Designing a nanobody against a Herbaspirillum monooxygenase

The surface covered by this binder spans a helix, several strands and the neighbouring loops of an antibiotic biosynthesis monooxygenase from an unclassified Herbaspirillum. Every structure and binding change described here comes from computation, and none has been observed in an experiment.

Target sequence: MQKILISYSTRPERADENADLIRDVFDELRKTAPEGLRYMALRAANGQFFHFLQAPEGVEPFAQSEAFASFQWDIRTRLLAPAQRLDVTVVGSYGMTDDDS

Starting nanobody sequence: QVQLVESGGGLVQPGGSLRLSCAASGSTISNYDMGWYRQAPGKQRELVAHIPFFPGSGYADSVKGRFTISRDNAKNTVYLQMNSLKPEDTAVYYCNEVLGYDRSTRRVISPGSDSWGQGTQVTVSS

The two are predicted to dock like this:
Amino acid sequence: MQKILISYSTRPERADENADLIRDVFDELRKTAPEGLRYMALRAANGQFFHFLQAPEGVEPFAQSEAFASFQWDIRTRLLAPAQRLDVTVVGSYGMTDDDS
Amino acid sequence: QVQLVESGGGLVQPGGSLRLSCAASGSTISNYDMGWYRQAPGKQRELVAHIPFFPGSGYADSVKGRFTISRDNAKNTVYLQMNSLKPEDTAVYYCNEVLGYDRSTRRVISPGSDSWGQGTQVTVSS
């Protein structure tokens, strides 16, 4: 199980677009329900985005995802600086949010 | 200022294998979409494999199933495992950042730097 934390800040004028593209990814995921993928994306008020992903090693969870391709094709044009990618271990978790708003 | 050094090329017979390495210094490559390109004599440089900073990888149709791109973030290195090599794979291989593809304009968005390393020669000859 690979665990990754990705963070970046978007240009202010591209933040809503970035969020909309991410929502499309999650709408698709709810339909396809790929096995073994756990994924949460967060948007901070200051324009930062955080992606936490767990995926089985050797599996490409977005290989056939049109929504993810749309999100990822031009992501560099939306960023203020290159993203940070960290391989992480979970130190703890509890009652992860069920917020659908 | 990232410095990229390609290595691992050589002369092999058809059907052989090589593993290319792209060692980076000056910056952490885990934050970038990285790729392997190749340029054969008289041809334009083409992207053959890429590894984005999100999970996943992509390949040109001509190498799909034969080449595997990977990265080792601890060593700050990207690899290209090339199997079942063919004479048409003969080229100088380069690594560099891959910017996104703008679907509305159908343009590859170039990296912020256009500097290329020396590359590593792969020759597939019977």
């Amino acid at each position: 199980m690979q665990k990754i934390l990705i963070s970046y800040s978007t240009r202010p004028e591209r933040a809503d677009e970035n969020a909309d593209l991410i929502r499309d990814v999650f709408d698709e995921l709810r339909k396809t329900a790929p096995e073994g993928l756990r994924y949460m994306a967060l948007r901070a008020a200051n324009g930062q985005f955080f992606h936490f992903l767990q995926a089985p090693e050797g599996v490409e969870p977005f290989a056939q995802s049109e929504a993810f391709a749309s999100f990822q094709w031009d992501i560099r044009t939306r960023l203020l600086a290159p993203a940070q990618r960290l391989d992480v271990t979970v130190v703890g978790s509890y009652g992860m949010t069920d917020d659908d708003s | 200022q990232v410095q990229l050094v390609e290595s691992g090329g050589g002369l092999v017979q058809p059907g052989g294998s090589l593993r290319l390495s792209c060692a980076a210094s000056g910056s952490t490559i885990s934050n970038y979409d990285m790729g392997w390109y190749r340029q054969a004599p008289g041809k334009q440089r083409e992207l053959v494999a890429h590894i984005p900073f999100f999970p996943g990888s992509g390949y040109a149709d001509s190498v799909k199933g034969r080449f595997t791109i990977s990265r080792d973030n601890a060593k700050n290195t990207v690899y290209l495992q090339m199997n079942s090599l063919k004479p048409e794979d003969t080229a100088v291989y380069y690594c560099n950042e891959v910017l996104g593809y703008d679907r509305s304009t159908r343009r590859v968005i170039s990296p912020g730097s256009d500097s290329w390393g020396q590359g590593t020669q792969v020759t597939v000859s019977s």

Positions run sequentially along each chain, without antibody numbering. Mutations are always in the binder, whose three variable loops are CDR1, CDR2 and CDR3. Each candidate is made from the best design so far, called the parent, and compared with it. The first parent is the starting nanobody, which has no reliable placement on the target.

1. Can F to E at position 53 be ordered without fear of losing binding? Prediction: no, binding likely drops. This CDR2 mutation trades an aromatic ring for a negative charge. Neither version docks convincingly, so no contact explains the drop, and the parent stays.

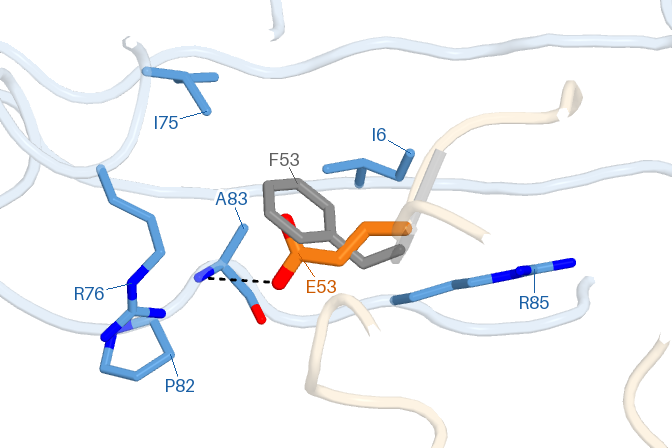
F to E at position 53 near target I6, A83 and R85, with the old side chain gray, the new one orange and target residues blue. Only one of the repeated predictions is pictured each time, with dashes for its possible hydrogen bonds; the text counts only contacts that most of the models share.

2. Is there any benefit from G to R at position 56? Prediction: none, it is a liability for binding. A long, charged side chain replaces a flexible CDR2 glycine. With the placement uncertain before and after, the cause is unclear, and the mutation is dropped.

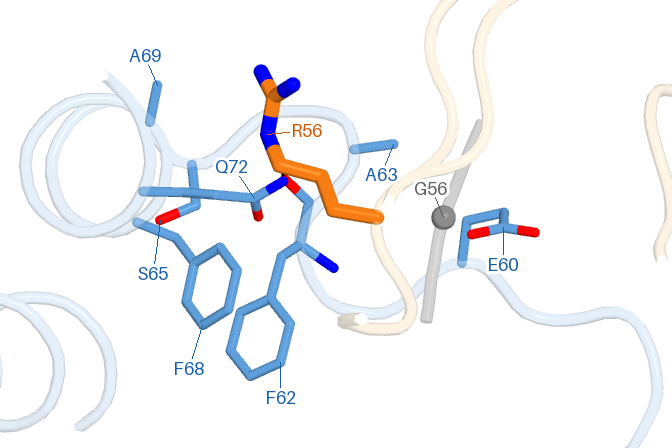
G to R at position 56, with target E60, F62 and F68.

3. Is Y to H at position 101 deleterious to binding? Prediction: no, it is about neutral. CDR3 receives a smaller, more polar ring, but the binder still finds no definite position on the target. The parent keeps its tyrosine.

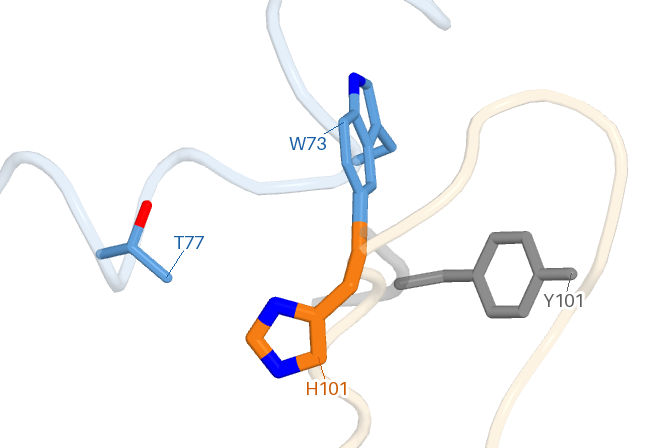
Y to H at position 101, with target W73 and T77.

4. What is the call on S to K at position 57 with L to S at position 99: keep, cut or indifferent? Prediction: indifferent, binding is roughly flat. CDR2 gains a positive charge and CDR3 loses a hydrophobic side chain. The docking remains unresolved, and neither mutation is carried forward.

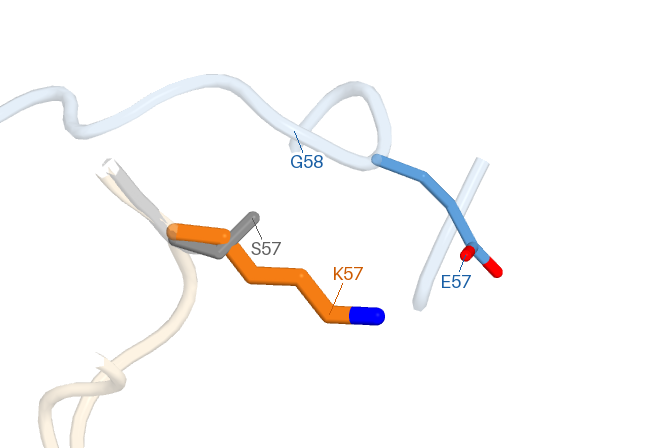
S to K at position 57, with target E57 and G58 and the old binder laid onto the new pose.

5. Are P to M at position 52, F to T at position 53 and R to G at position 106 tolerated together? Prediction: yes, and affinity even improves. A credible pose now appears. In CDR2, T53 rests against target I6 and R85 and hydrogen-bonds to R85 through its own backbone, while M52 grazes R85. In CDR3, G106 just reaches target A63. Replacing the rigid proline and two bulky residues may let the loops settle, though no single mutation can be credited. All three enter the parent.

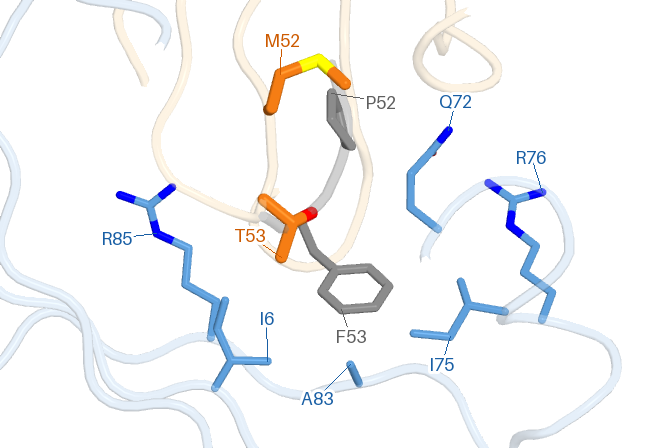
F to T at position 53 and P to M at position 52, with target I6, A83 and R85.

6. Is L to I at position 99 bad news for binding? Prediction: no, good news, binding rises. The CDR3 leucine has no lasting contact, whereas isoleucine packs against target R76. Binder Y101 also gains target Q72 and W73, while binder R103 leaves target A69. Isoleucine branches closer to the backbone, which may suit the hydrocarbon stem of the arginine and reseat the loop along the helix. I99 is carried forward.

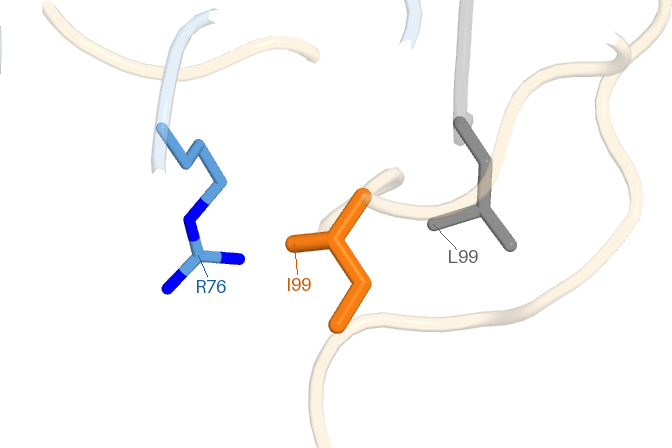
L to I at position 99, with target R76.

7. Is S to G at position 57 safe to order? Prediction: yes, binding should improve. The CDR2 serine hydrogen-bonds to target E60 through both backbone and side chain, and glycine merely brushes that residue. Losing bonds does not explain a gain, but glycine may allow a more comfortable turn in the loop. This candidate becomes the parent.

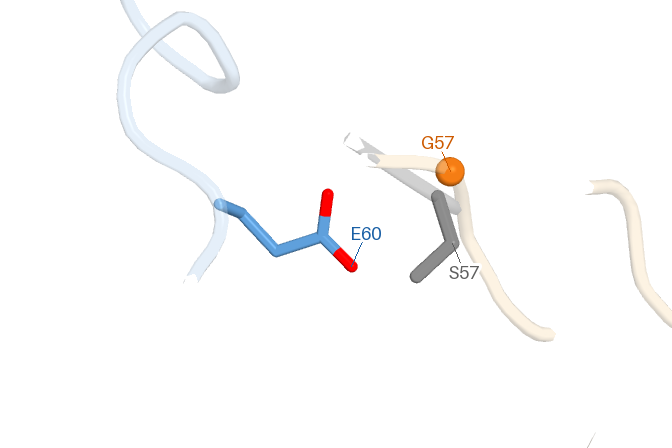
S to G at position 57, with target E60.

8. Does binding benefit from N to G at position 31 with G to A at position 56? Prediction: no, the pair is a large liability. In the parent, N31 of CDR1 lies against target A83 and Q84 and hydrogen-bonds to the backbone of R85, while G56 skims target V59 and E60. The candidate has no dependable pose. Removing the amide or restricting the CDR2 turn could each be responsible, and both mutations are discarded.

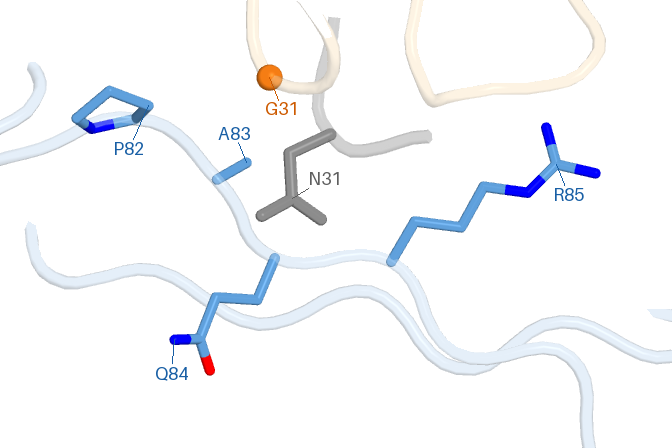
N to G at position 31, with target P82, A83, Q84 and R85.

9. Is it deleterious to combine Y to H at position 32, D to E at position 102 and G to S at position 106? Prediction: yes, strongly so. In CDR1, the tyrosine's packing on target P82 shrinks to a light touch. In CDR3, position 102 loses its slight contact with target W73, and position 106 drifts from target A69 and Q72. Binder Y101 exchanges target W73 for A69, binder P55 leaves target A55, and binder R103 loses its backbone-to-backbone hydrogen bond with target S70. The fit seems to loosen across all three loops, so the parent stays.

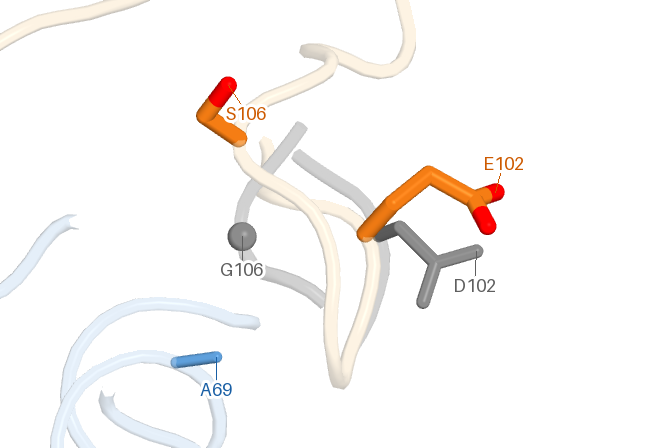
D to E at position 102 and G to S at position 106, with target A69.

10. Keep, cut or indifferent: F to M at position 54 with Y to A at position 101? Prediction: cut, binding worsens sharply. Binder F54 sits among target I6, H51, L53, F68 and F71, a largely hydrophobic pocket between strands and helix, and binder Y101 lies on target Q72 and W73. Without the two rings, the binder cannot be placed with confidence. Flexible methionine may fill the pocket poorly and alanine offers little surface, but their effects cannot be separated.

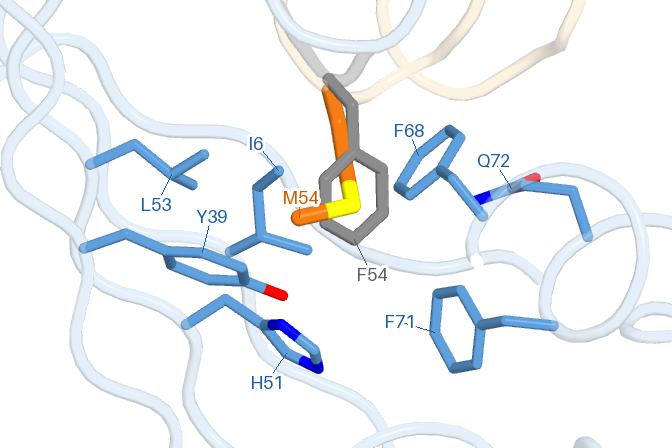
F to M at position 54, with target I6, H51, L53, F68 and F71.

11. Does affinity survive P to V at position 55, G to D at position 56 and G to Q at position 57? Prediction: no, much of it is lost. The parent's P55 nestles against target I4, L53, A55 and P61, and the two glycines pass lightly by target E60. No trustworthy pose remains after mutation. This CDR2 turn may need the backbone shapes that proline and glycine allow, and aspartate may also repel E60. The parent is retained.

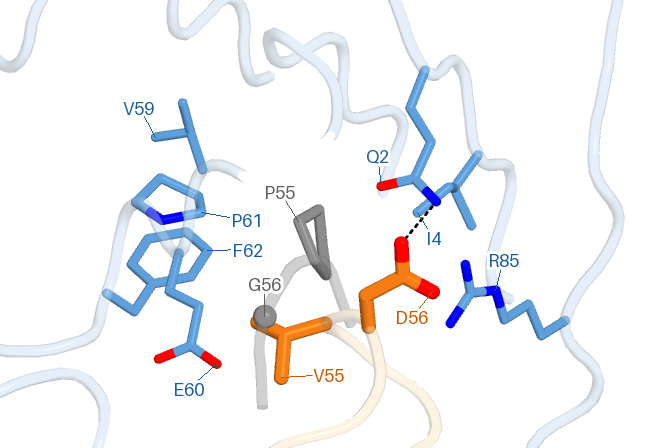
P to V at position 55 and G to D at position 56, with target I4, V59, E60 and P61.

12. Are N to Q at position 31, F to I at position 54 and Y to Q at position 101 bad news? Prediction: yes, binding suffers badly. The parent uses these positions to reach target R85's backbone, the pocket around target F68, and target Q72 and W73, respectively. The candidate's placement is uncertain. A longer amide may overshoot its partner, and neither other replacement offers a flat ring, though the blame cannot be divided. None is kept.

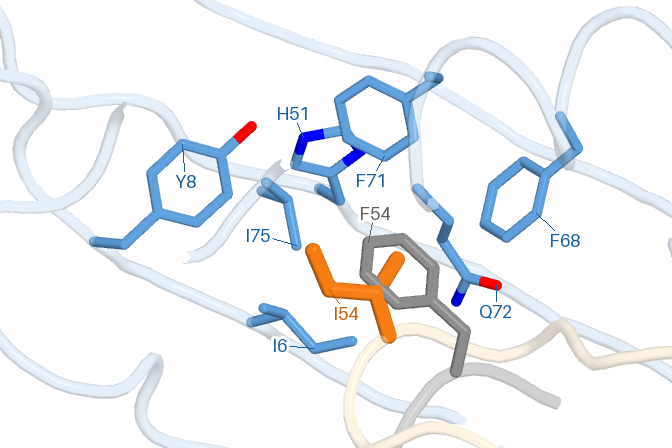
F to I at position 54, with target I6, H51, F68 and F71.

13. Can N to L at position 31, T to Y at position 53 and G to H at position 58 be ordered without worry? Prediction: no, binding likely falls steeply. Binder N31 and T53 both hydrogen-bond to target R85 in the parent, and binder G58 lightly meets target E60. The model no longer settles on a pose. Leucine cannot make the amide's bond, and the two new rings may crowd CDR2. The parent stands.

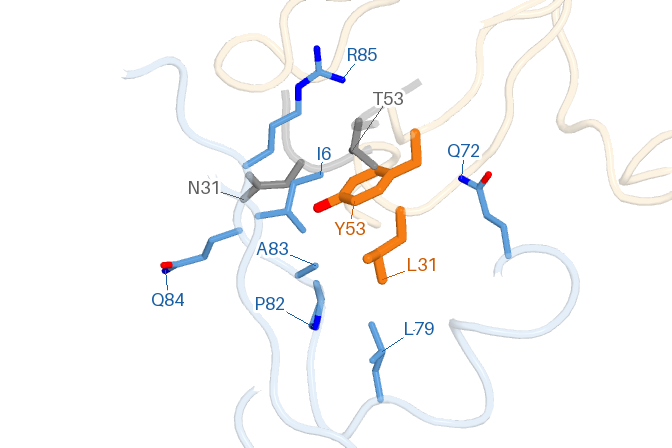
T to Y at position 53 and N to L at position 31, with target A83, Q84 and R85.

14. Is anything gained from S to A at position 113? Prediction: no, it is a serious liability for binding. Neither residue at this CDR3 position stays in touch with the target. Elsewhere, binder D33 gains a hydrogen bond to target Q72, the backbone of binder V98 gains one to target R76, and binder M52 reaches target F68. However, binder R103 loses its backbone bond with target S70. The contacts do not readily explain so large a drop; perhaps the serine supports the loop's shape. It is retained.

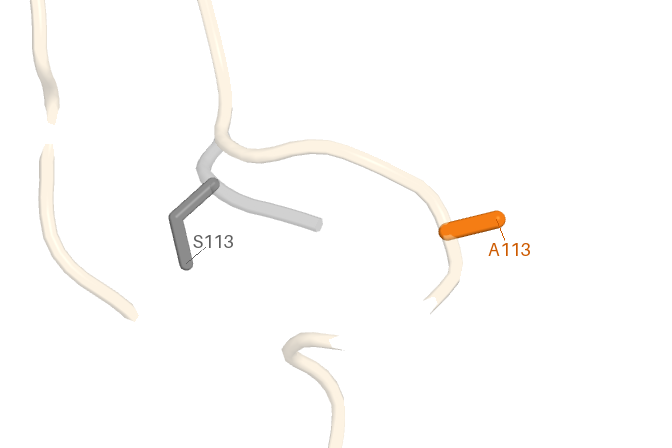
S to A at position 113, with the old binder laid onto the new pose and no target residue near enough to draw.

15. Is T to Q at position 53 with D to G at position 114 deleterious? Prediction: no, it is advantageous for binding. Q53 keeps the threonine's packing and backbone bond with target R85, and adds packing on target A83 and a hydrogen bond to its backbone. Binder M52 gains target F68, while binder Y101 lets go of target W73. Position 114 in CDR3 has no persistent contact either way. The amide's reach is a plausible cause, although the glycine may contribute indirectly. Both mutations join the parent.

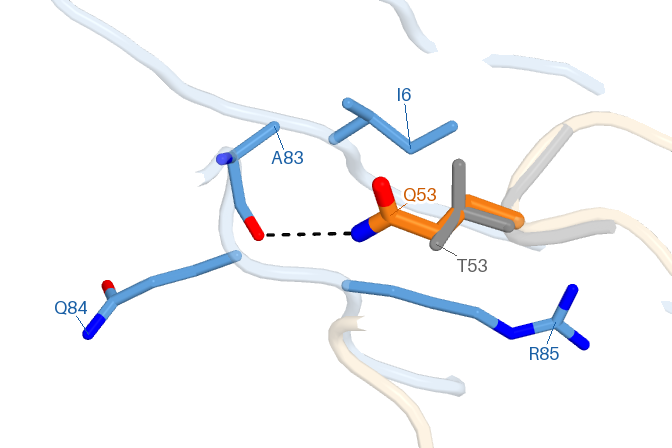
T to Q at position 53, with target I6, A83, Q84 and R85.

16. What is the call on P to I at position 55, G to D at position 58 and R to M at position 103? Prediction: cut, binding is far weaker. In the parent, P55 fits against target I4, L53, A55 and P61, G58 skirts target E60, and R103 engages target S70 and W73. The candidate lacks a convincing pose. Losing the proline's bend, placing an acid near E60 or removing the CDR3 charge could each contribute.

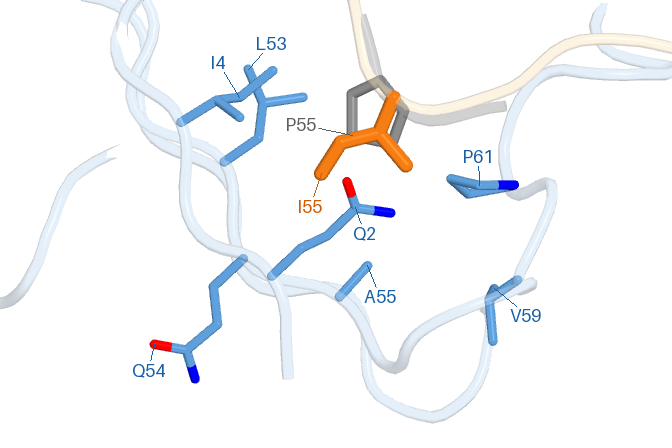
P to I at position 55, with target I4, L53, A55 and P61.

17. Is R to K at position 103 tolerated? Prediction: yes, with affinity about unchanged. Lysine preserves both the backbone-to-backbone bond with target S70 and the packing on target W73, although binder R71, in the framework, stops packing on target R85. Either long, positive side chain seems able to lie along the tryptophan ring. With no clear gain, the parent keeps arginine.

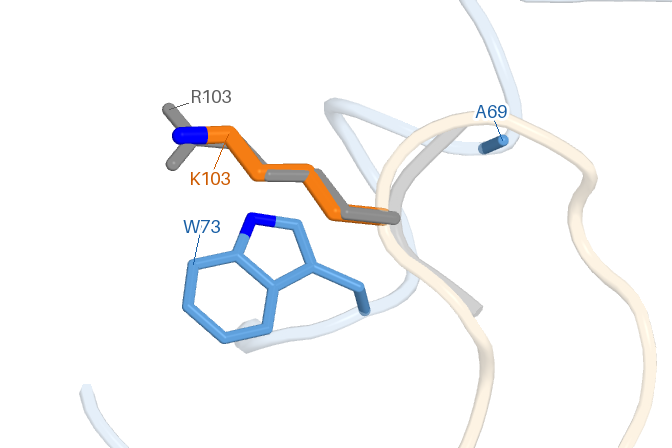
R to K at position 103, with target A69 and W73.

18. Is R to N at position 103 bad news? Prediction: yes, binding suffers greatly. Asparagine packs on target A69, S70 and W73 and hydrogen-bonds to S70 through its side chain. Yet the backbone-to-backbone bond disappears, and binder Q53 no longer packs on target R85. Since lysine is tolerated, the short, neutral side chain may be pulling CDR3 into a less favorable position despite its new contacts. The mutation is dropped.

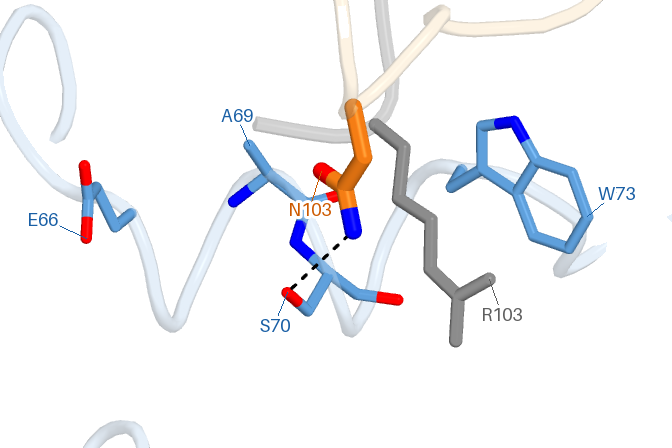
R to N at position 103, with target A69, S70 and W73.

The best design overall is candidate 15, which differs from the start by M52, Q53, G57, I99, G106 and G114. Its predicted binding is far better than the starting nanobody's, and its modelled interface is moderately confident.

Final sequence: QVQLVESGGGLVQPGGSLRLSCAASGSTISNYDMGWYRQAPGKQRELVAHIMQFPGGGYADSVKGRFTISRDNAKNTVYLQMNSLKPEDTAVYYCNEVIGYDRSTGRVISPGSGSWGQGTQVTVSS

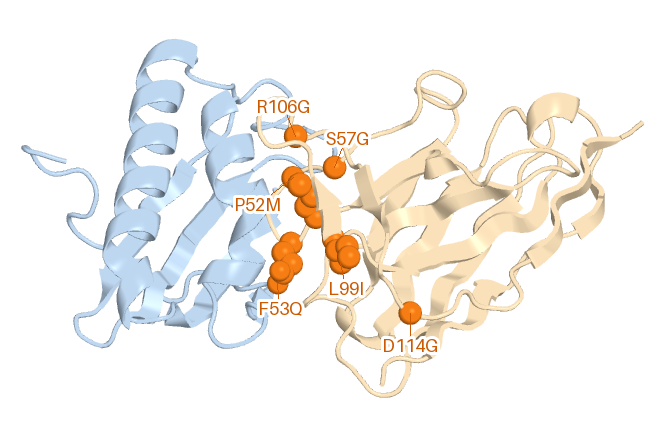
The final complex, with the target pale blue, the binder pale orange and the side chains that differ from the start as orange spheres.

Against this target, the predictions favor a hydrophobic CDR2 core. Binder F54 fills the pocket of target I6, H51, L53, F68 and F71, with M52 on target F68 and P55 beside target I4 and P61. They favor glycine at binder position 57, and probably at 56 and 58. Beside this core, they favor amides at binder positions 31 and 53 that bond to the backbone of target R85 and A83, respectively. The support for keeping N31, F54 and P55 comes from their contacts and from combined mutations, so their individual importance is uncertain.

Along the helix, the predictions favor branched I99 against target R76, which also forms a salt bridge with binder E97, and a ring at binder position 101 against target Q72. Binder position 103 does best with arginine or lysine, lying on target W73 while its backbone bonds to target S70. The framework adds a hydrogen bond from binder N73 to target D87, though binder R71 sits close to the like-charged target R85.

The predictions disfavor combinations that remove the interface rings or enlarge the CDR2 glycines, as well as asparagine at binder position 103 and alanine at 113. Every candidate that keeps a pose but loses the backbone-to-backbone bond with target S70 is predicted to bind far worse, even when it gains other contacts.